The target is the bacterial ribosomal silencing factor RsfS.

Target sequence: MATSKQLKGDNPETRLALISDCLDNEKADDISFYDLHDKSQLADYMVIATGRSTTHVKALAKKLVEKCKSKGIRDIKTEGDTHGDWVLVDVGDVIVHLFRDEVRRFYDMDKLWEECGMDNAPKSLESATAR

Starting binder sequence: SLSEYYAKVKESDSEEEAFSYIVEYIEDGGKSVSAILAMAYAFKEKHGVSKSEVKELLKEVAEEYKNSKEIVELLSDAINEVELLFPN

Here is the predicted structure of the unmutated complex.
């Protein structure tokens, strides 16, 4: 089961696109992308997105995990509280941080990655722009 | 919760107290290098701590918990990322 399905088209950019599409379809707000190549060994990309409520944040995380598993991705780690203020979904090559809006603004986590000299990832991603 | 640890780090006026909340996250079973980095960066900015000092504090925690392979690996990764990502 897990052996063959994951090989075709599975690379950091494909995972990023999958994650971006999932977050957009599930109506996440303010999706930011950071390219970590050559700057960090944590992942190739980091994604930060906003849910409208703790329930929405939890649902976003759950849907992401489901979508990634459906594509054969097996090294998915989640961490976050049962409160839904901040949930983290680690998809190996891509790390996703999900925040409730007020929490994201207060913590300004985007600043770390911006100031560390990271460029925003290409938003291939024009599919992620609001129409 | 992640948000509670982060808020405590950012709100503490004492350097020692602020860093202790990062340690509490780890002691309570926190596993995210990126969460540690976010908290360590907030700590560094608020208290004017150098990159070298952040690394040394994390190394002290790793030595304290040297019998936990999981914690040592977590902190080794975090220390490496501080070196790569943090400004001096």
């Amino acid at each position: 089961m897990a052996t063959s399905k994951q090989l075709k088209g599975d690379n950091p950019e494909t995972r990023l696109a999958l994650i971006s599409d999932c977050l957009d379809n599930e109506k996440a707000d303010d999706i930011s992308f950071y390219d970590l190549h050559d700057k960090s060994q944590l992942a190739d990309y980091m994604v930060i997105a906003t849910g409208r409520s703790t329930t929405h944040v939890k649902a976003l995380a759950k849907k992401l995990v489901e979508k990634c598993k459906s594509k054969g991705i097996r090294d998915i780690k989640t961490e976050g509280d049962t409160h839904g203020d901040w949930v983290l979904v680690d998809v190996g090559d891509v790390i996703v941080h999900l925040f409730r809006d007020e929490v994201r603004r207060f913590y300004d986590m985007d600043k770390l990655w911006e100031e560390c000299g990271m460029d925003n990832a290409p938003k291939s991603l024009e599919s992620a722009t609001a129409r | 919760s992640l948000s509670e640890y982060y808020a405590k780090v950012k709100e503490s006026d004492s350097e020692e107290e602020a860093f202790s909340y990062i340690v509490e996250y780890i002691e309570d079973g926190g596993k995210s290098v990126s969460a540690i980095l976010a908290m360590a960066y907030a700590f560094k900015e608020k208290h004017g701590v150098s990159k070298s000092e952040v690394k040394e504090l994390l190394k002290e925690v790793a030595e304290e918990y040297k019998n936990s392979k999981e914690i040592v690996e977590l902190l080794s990764d975090a220390i490496n990322e501080v070196e790569l990502l943090f400004p001096n």

All structures and binding outcomes here are predictions from computed models, not measurements.

## Mutant 1

Predicted affinity for the K10→L/L37→I mutant goes up. In binder helix 1, L10 trades a hydrogen bond to the backbone of target F106 for nonpolar contact with target F106 and Y107. In helix 3, position 37 shifts from target L42 to L112 and W113. Either hydrophobic fit could explain the gain, and this mutant becomes the incumbent.

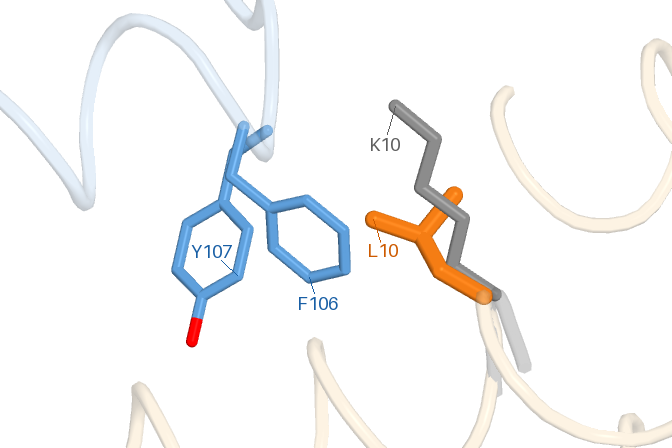
K10→L beside target F106 and Y107, with the old side chain gray, the new one orange and target residues blue. Throughout, dashed lines are the polar contacts of just the one model drawn; the description keeps to bonds found in a majority of the models.

## Mutant 2

In the S1→D/S34→R mutant, the modeled bond with the target is far weaker than in the incumbent. No reliable bound arrangement emerges. Binder S1 only grazed target H83, whereas S34 hydrogen-bonded to target H97, so a bulky arginine at 34 is the likelier cause.

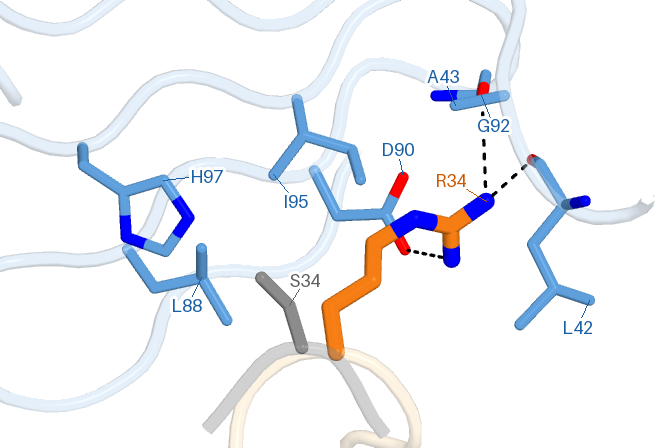
S34→R with nearby target residues including L88, I95 and H97.

## Mutant 3

For the binder carrying A38→E/A78→V, predicted association is about on par with the incumbent, which is retained. In helix 3, E38 keeps alanine's contact with target M109 and adds a hydrogen bond to target W113, perhaps offsetting the cost of burying a charge. Neither residue at binder position 78 makes a steady contact.

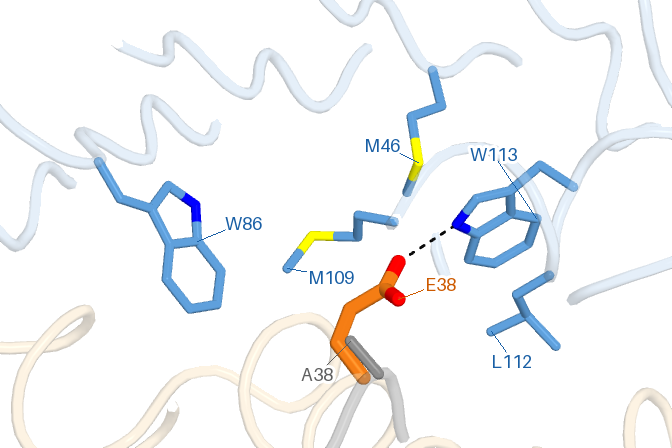
A38→E near target W86, M109 and W113.

## Mutant 4

L10→K/A38→G on the binder lowers predicted binding. K10 hydrogen-bonds to the backbone of target F106 and Y107 in place of leucine's packing, and G38 loses target M109. Both edits remove nonpolar contact, and glycine may also destabilize the helix.

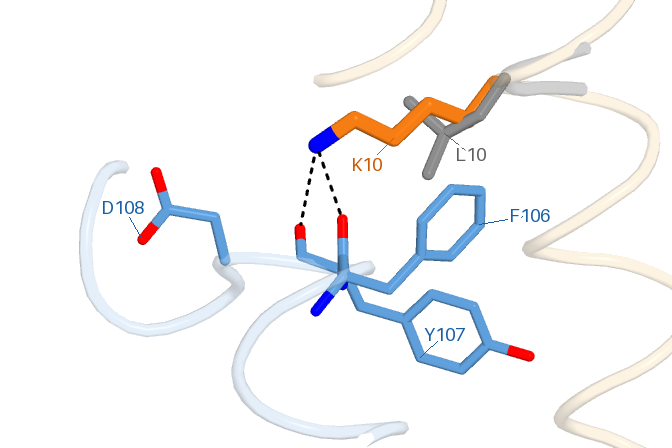
L10→K beside target F106, Y107 and D108.

## Mutant 5

With L10→E/A38→K, the binder's modeled hold loosens sharply. The complex cannot be placed with confidence. Both edits put charge where the incumbent meets hydrophobic target side chains, at F106 and Y107 and at M109, and either could be responsible.

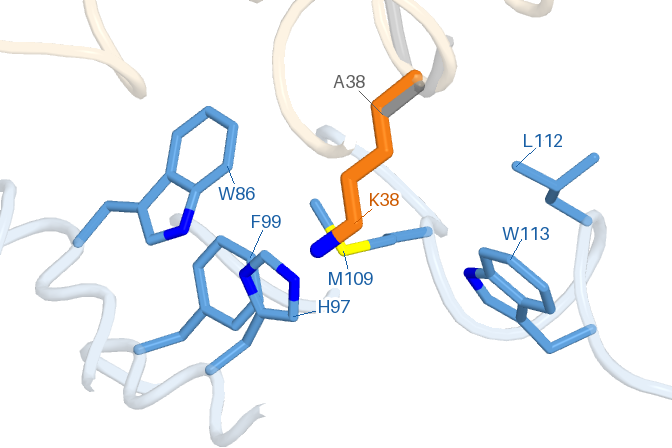
A38→K, overlaid on the incumbent's pose, near target W86, M109 and W113.

## Mutant 6

Predicted affinity for the E11→V/A38→D mutant falls steeply. The model gives no trustworthy docking. Binder E11 had no steady contact, so suspicion falls on D38, which may be too short to reach target W113 as glutamate did, leaving its charge unsatisfied.

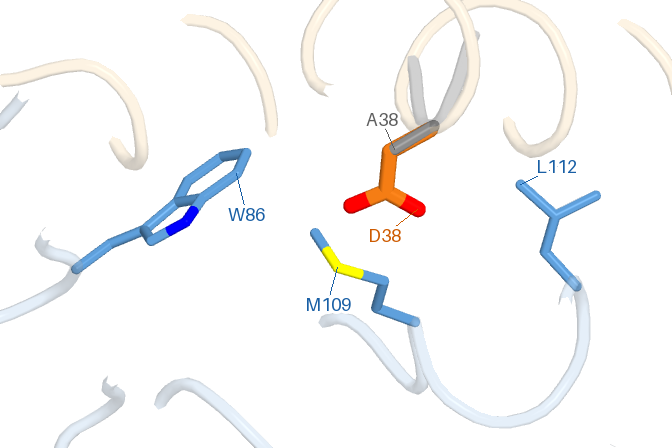
A38→D, overlaid on the incumbent's pose, near target W86, M109 and L112.

## Mutant 7

In the E4→R/E11→V mutant, the computed bond is weaker than in the incumbent. Binder position 4 stays clear of the target and V11 only brushes target F106, so the contacts do not explain the loss. The milder decline with V11 here supports D38 as a major liability in mutant 6.

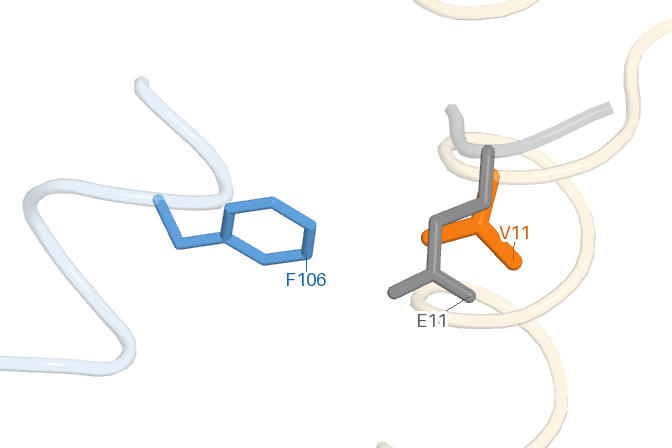
E11→V beside target F106.

## Mutant 8

For the binder carrying E81→M/L84→V, predicted association is strongly disfavored. In helix 5, E81 hydrogen-bonds to target S40 and the backbone of target Q41 and L42. Methionine touches target S40 and W113 but cannot replace those bonds. V84 settles against target K39, and the salt bridge from binder E45 to target K111 disappears. Loss of the polar anchor is a plausible cause, though V84 may contribute.

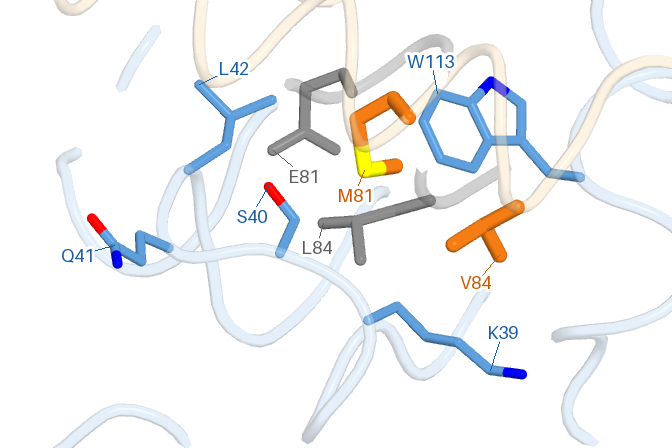
E81→M/L84→V with target K39, S40, Q41, L42 and W113.

## Mutant 9

S1→L/L10→I on the binder reduces predicted binding. L1 makes fuller contact with target H83, but I10 keeps only target Y107 and loses F106. The branching of isoleucine near the backbone may suit this spot less well than leucine's shape.

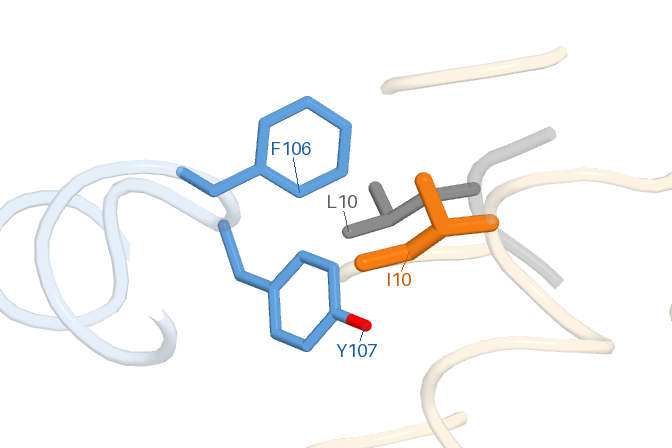
L10→I beside target F106 and Y107.

## Mutant 10

With Y41→G/E81→Q, the predicted hold loosens greatly. Glycine removes the helix 3 ring that lay against target K111 and L112. Q81 keeps the hydrogen bond to target S40 but not those to the backbone of target Q41 and L42, which probably prefer a carboxylate acceptor. The two losses cannot be separated.

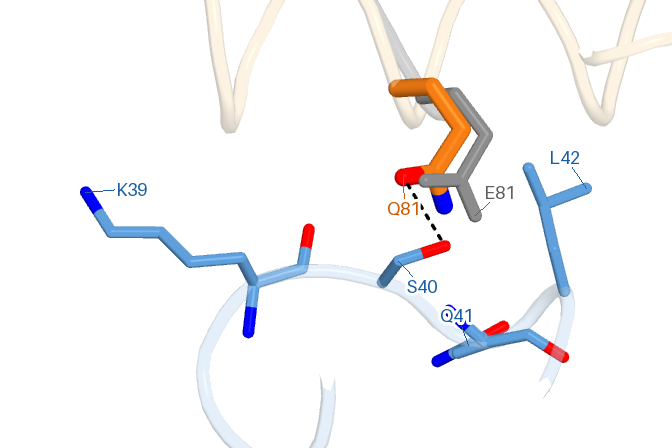
E81→Q with target K39, S40, Q41 and L42.

## Mutant 11

Predicted affinity for the L2→I/A38→M mutant rises markedly. Binder I2 retains leucine's contacts with target E79 and W86. M38 reaches beyond target M109 to W86 and W113, suggesting that a long, flexible, nonpolar side chain fills space alanine left empty. Although binder L10 loses target F106, this mutant becomes the incumbent.

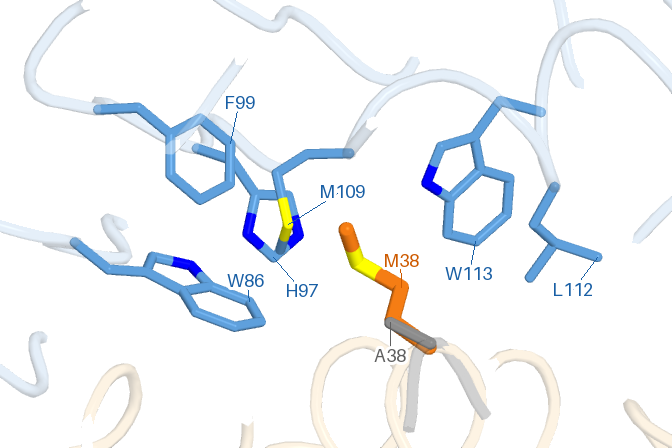
A38→M among target residues including W86, M109 and W113.

## Mutant 12

In the I2→L/V9→I mutant, the modeled bond is stronger than in the incumbent. The restored binder L2 adds target G80 and L88 to E79 and W86, while position 9 makes no steady contact either way. Leucine's wider reach may account for the gain, although I9 could act within the binder. The preceding gain evidently does not require I2, which points to M38. This mutant is carried forward.

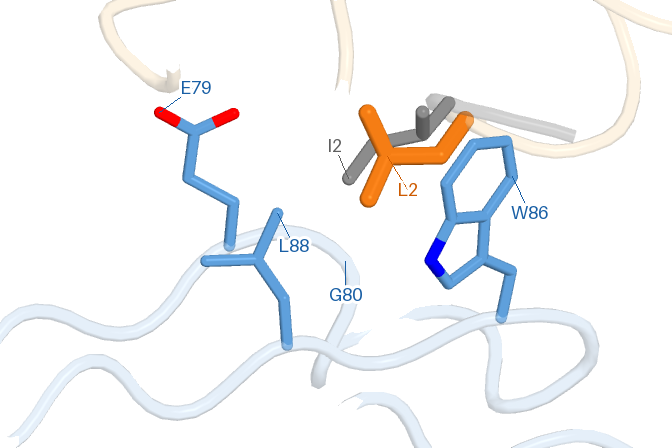
I2→L with target E79, G80, W86 and L88.

## Mutant 13

For the binder carrying Y6→R/A35→V, predicted association is disfavored relative to the incumbent. R6 keeps tyrosine's contacts with target W86, Y107 and M109 and adds a hydrogen bond to the Y107 backbone, while V35 still meets target W86. However, binder L2 and S32 lose target L88, and binder Y41 loses its hydrogen bond to target E115, hinting at a less favorable seating.

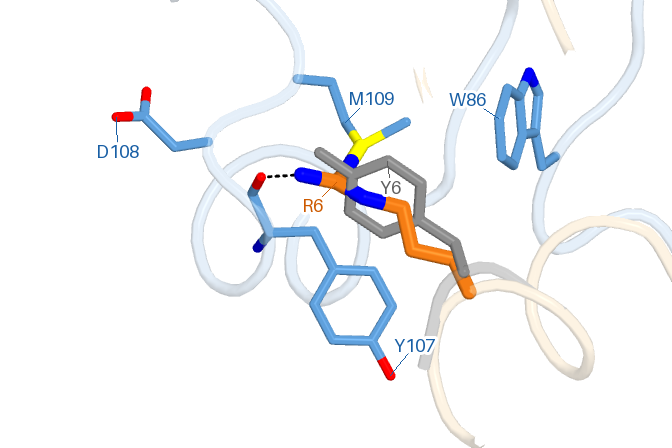
Y6→R with target W86, Y107, D108 and M109.

## Mutant 14

E81→K/L84→F on the binder cuts predicted binding severely. The bound geometry is left uncertain. Lysine offers hydrogen-bond donors where the target backbone at Q41 and L42 seems to need an acceptor, and phenylalanine may crowd target S40 and Q41.

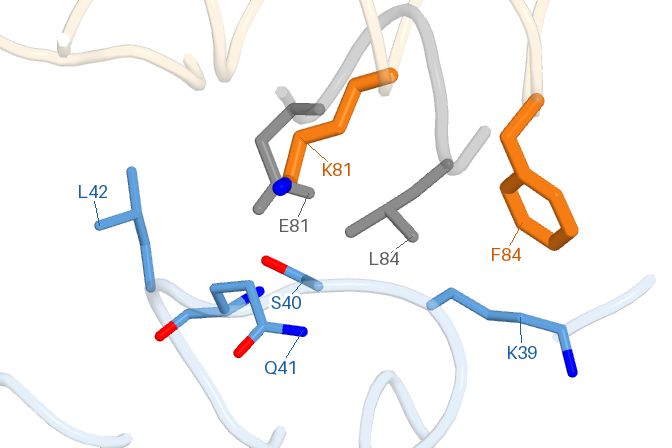
E81→K/L84→F with target K39, S40, Q41 and L42.

## Mutant 15

With S1→H/L85→S, the computed hold slackens considerably. H1 touches target H83 as serine did. In helix 5, S85 retains target W113 but gives up K39, S40 and C116, and binder I37 also loses target L112 and W113. A small polar residue at 85 probably leaves this patch underfilled.

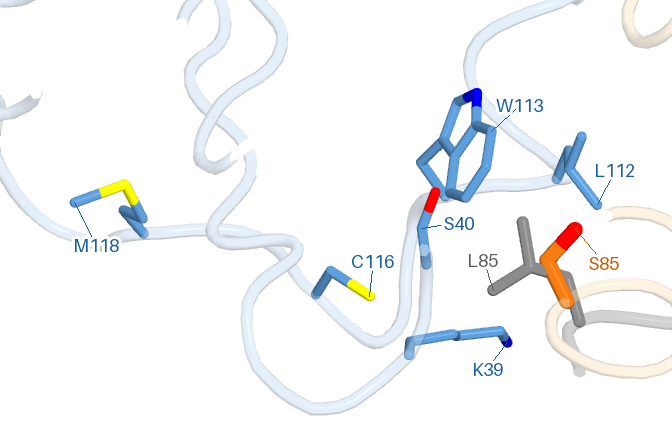
L85→S with target residues including K39, S40, W113 and C116.

## Mutant 16

Predicted affinity for the S34→V/E81→L mutant drops heavily. No dependable complex is obtained. Neither new side chain can hydrogen-bond, so the links from binder 34 to target H97 and from binder 81 to the target S40–L42 loop are presumably both forfeited.

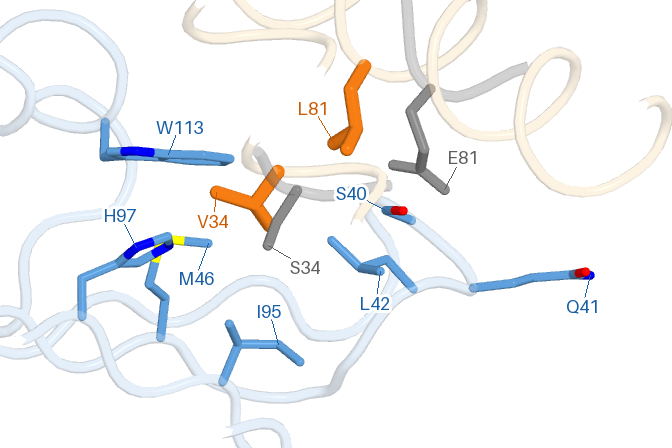
S34→V/E81→L with target residues including S40, Q41, L42 and H97.

## Mutant 17

In the L84→V/F86→W mutant, the predicted bond is much weaker than in the incumbent. Binder V84 withdraws from target S40 and Q41 and only skims K39, while binder W86, in the loop after helix 5, meets target L112 as phenylalanine did. More distant contacts with target L88 and Y107 also lapse. V84 appears in mutant 8 too, but is never tested alone.

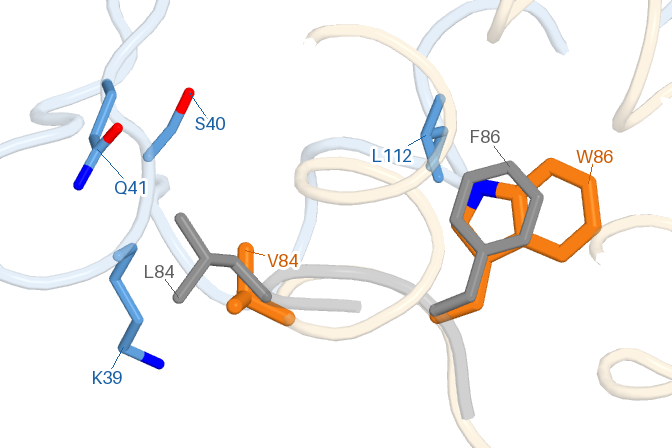
L84→V/F86→W with target K39, S40, Q41 and L112.

## Final design

Mutant 12 is the best design overall. It differs from the start by V9→I/K10→L/L37→I/A38→M and is predicted to bind far better, with a confidently modeled interface.

Final binder sequence: SLSEYYAKILESDSEEEAFSYIVEYIEDGGKSVSAIIMMAYAFKEKHGVSKSEVKELLKEVAEEYKNSKEIVELLSDAINEVELLFPN

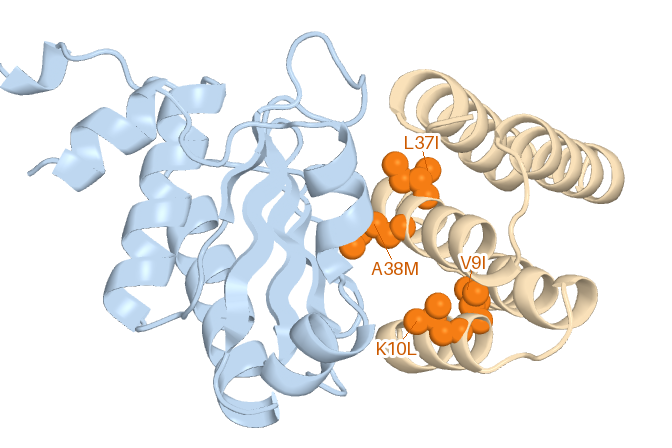
The final complex, with the target pale blue, the binder pale orange and side chains that differ from the start as orange spheres.

## What the target favors

The predictions favor hydrophobic coverage of target W86, Y107, M109, L112 and W113. Methionine at binder position 38 appears central, supported by I37 and Y41 in helix 3 and by L2, Y6 and L10 in helix 1. At the other end of the interface, the models favor leucines at binder 84 and 85 against the target K39–Q41 loop, with L85 also reaching target W113 and C116.

The favored polar anchors are binder E81, whose carboxylate engages target S40 and the Q41 and L42 backbone, and the small S34, which bonds to target H97. The final model also retains hydrogen bonds from binder Y25, K31 and S32 to target E79, and the salt bridge from binder E45 to target K111, though these positions are never edited.

Because edits come in pairs, individual assignments remain inferences. The predictions argue against replacing binder E81 or S34, shrinking Y41, L84 or L85, putting charge at position 10, or placing glycine, aspartate or lysine at 38, where glutamate appears merely tolerated.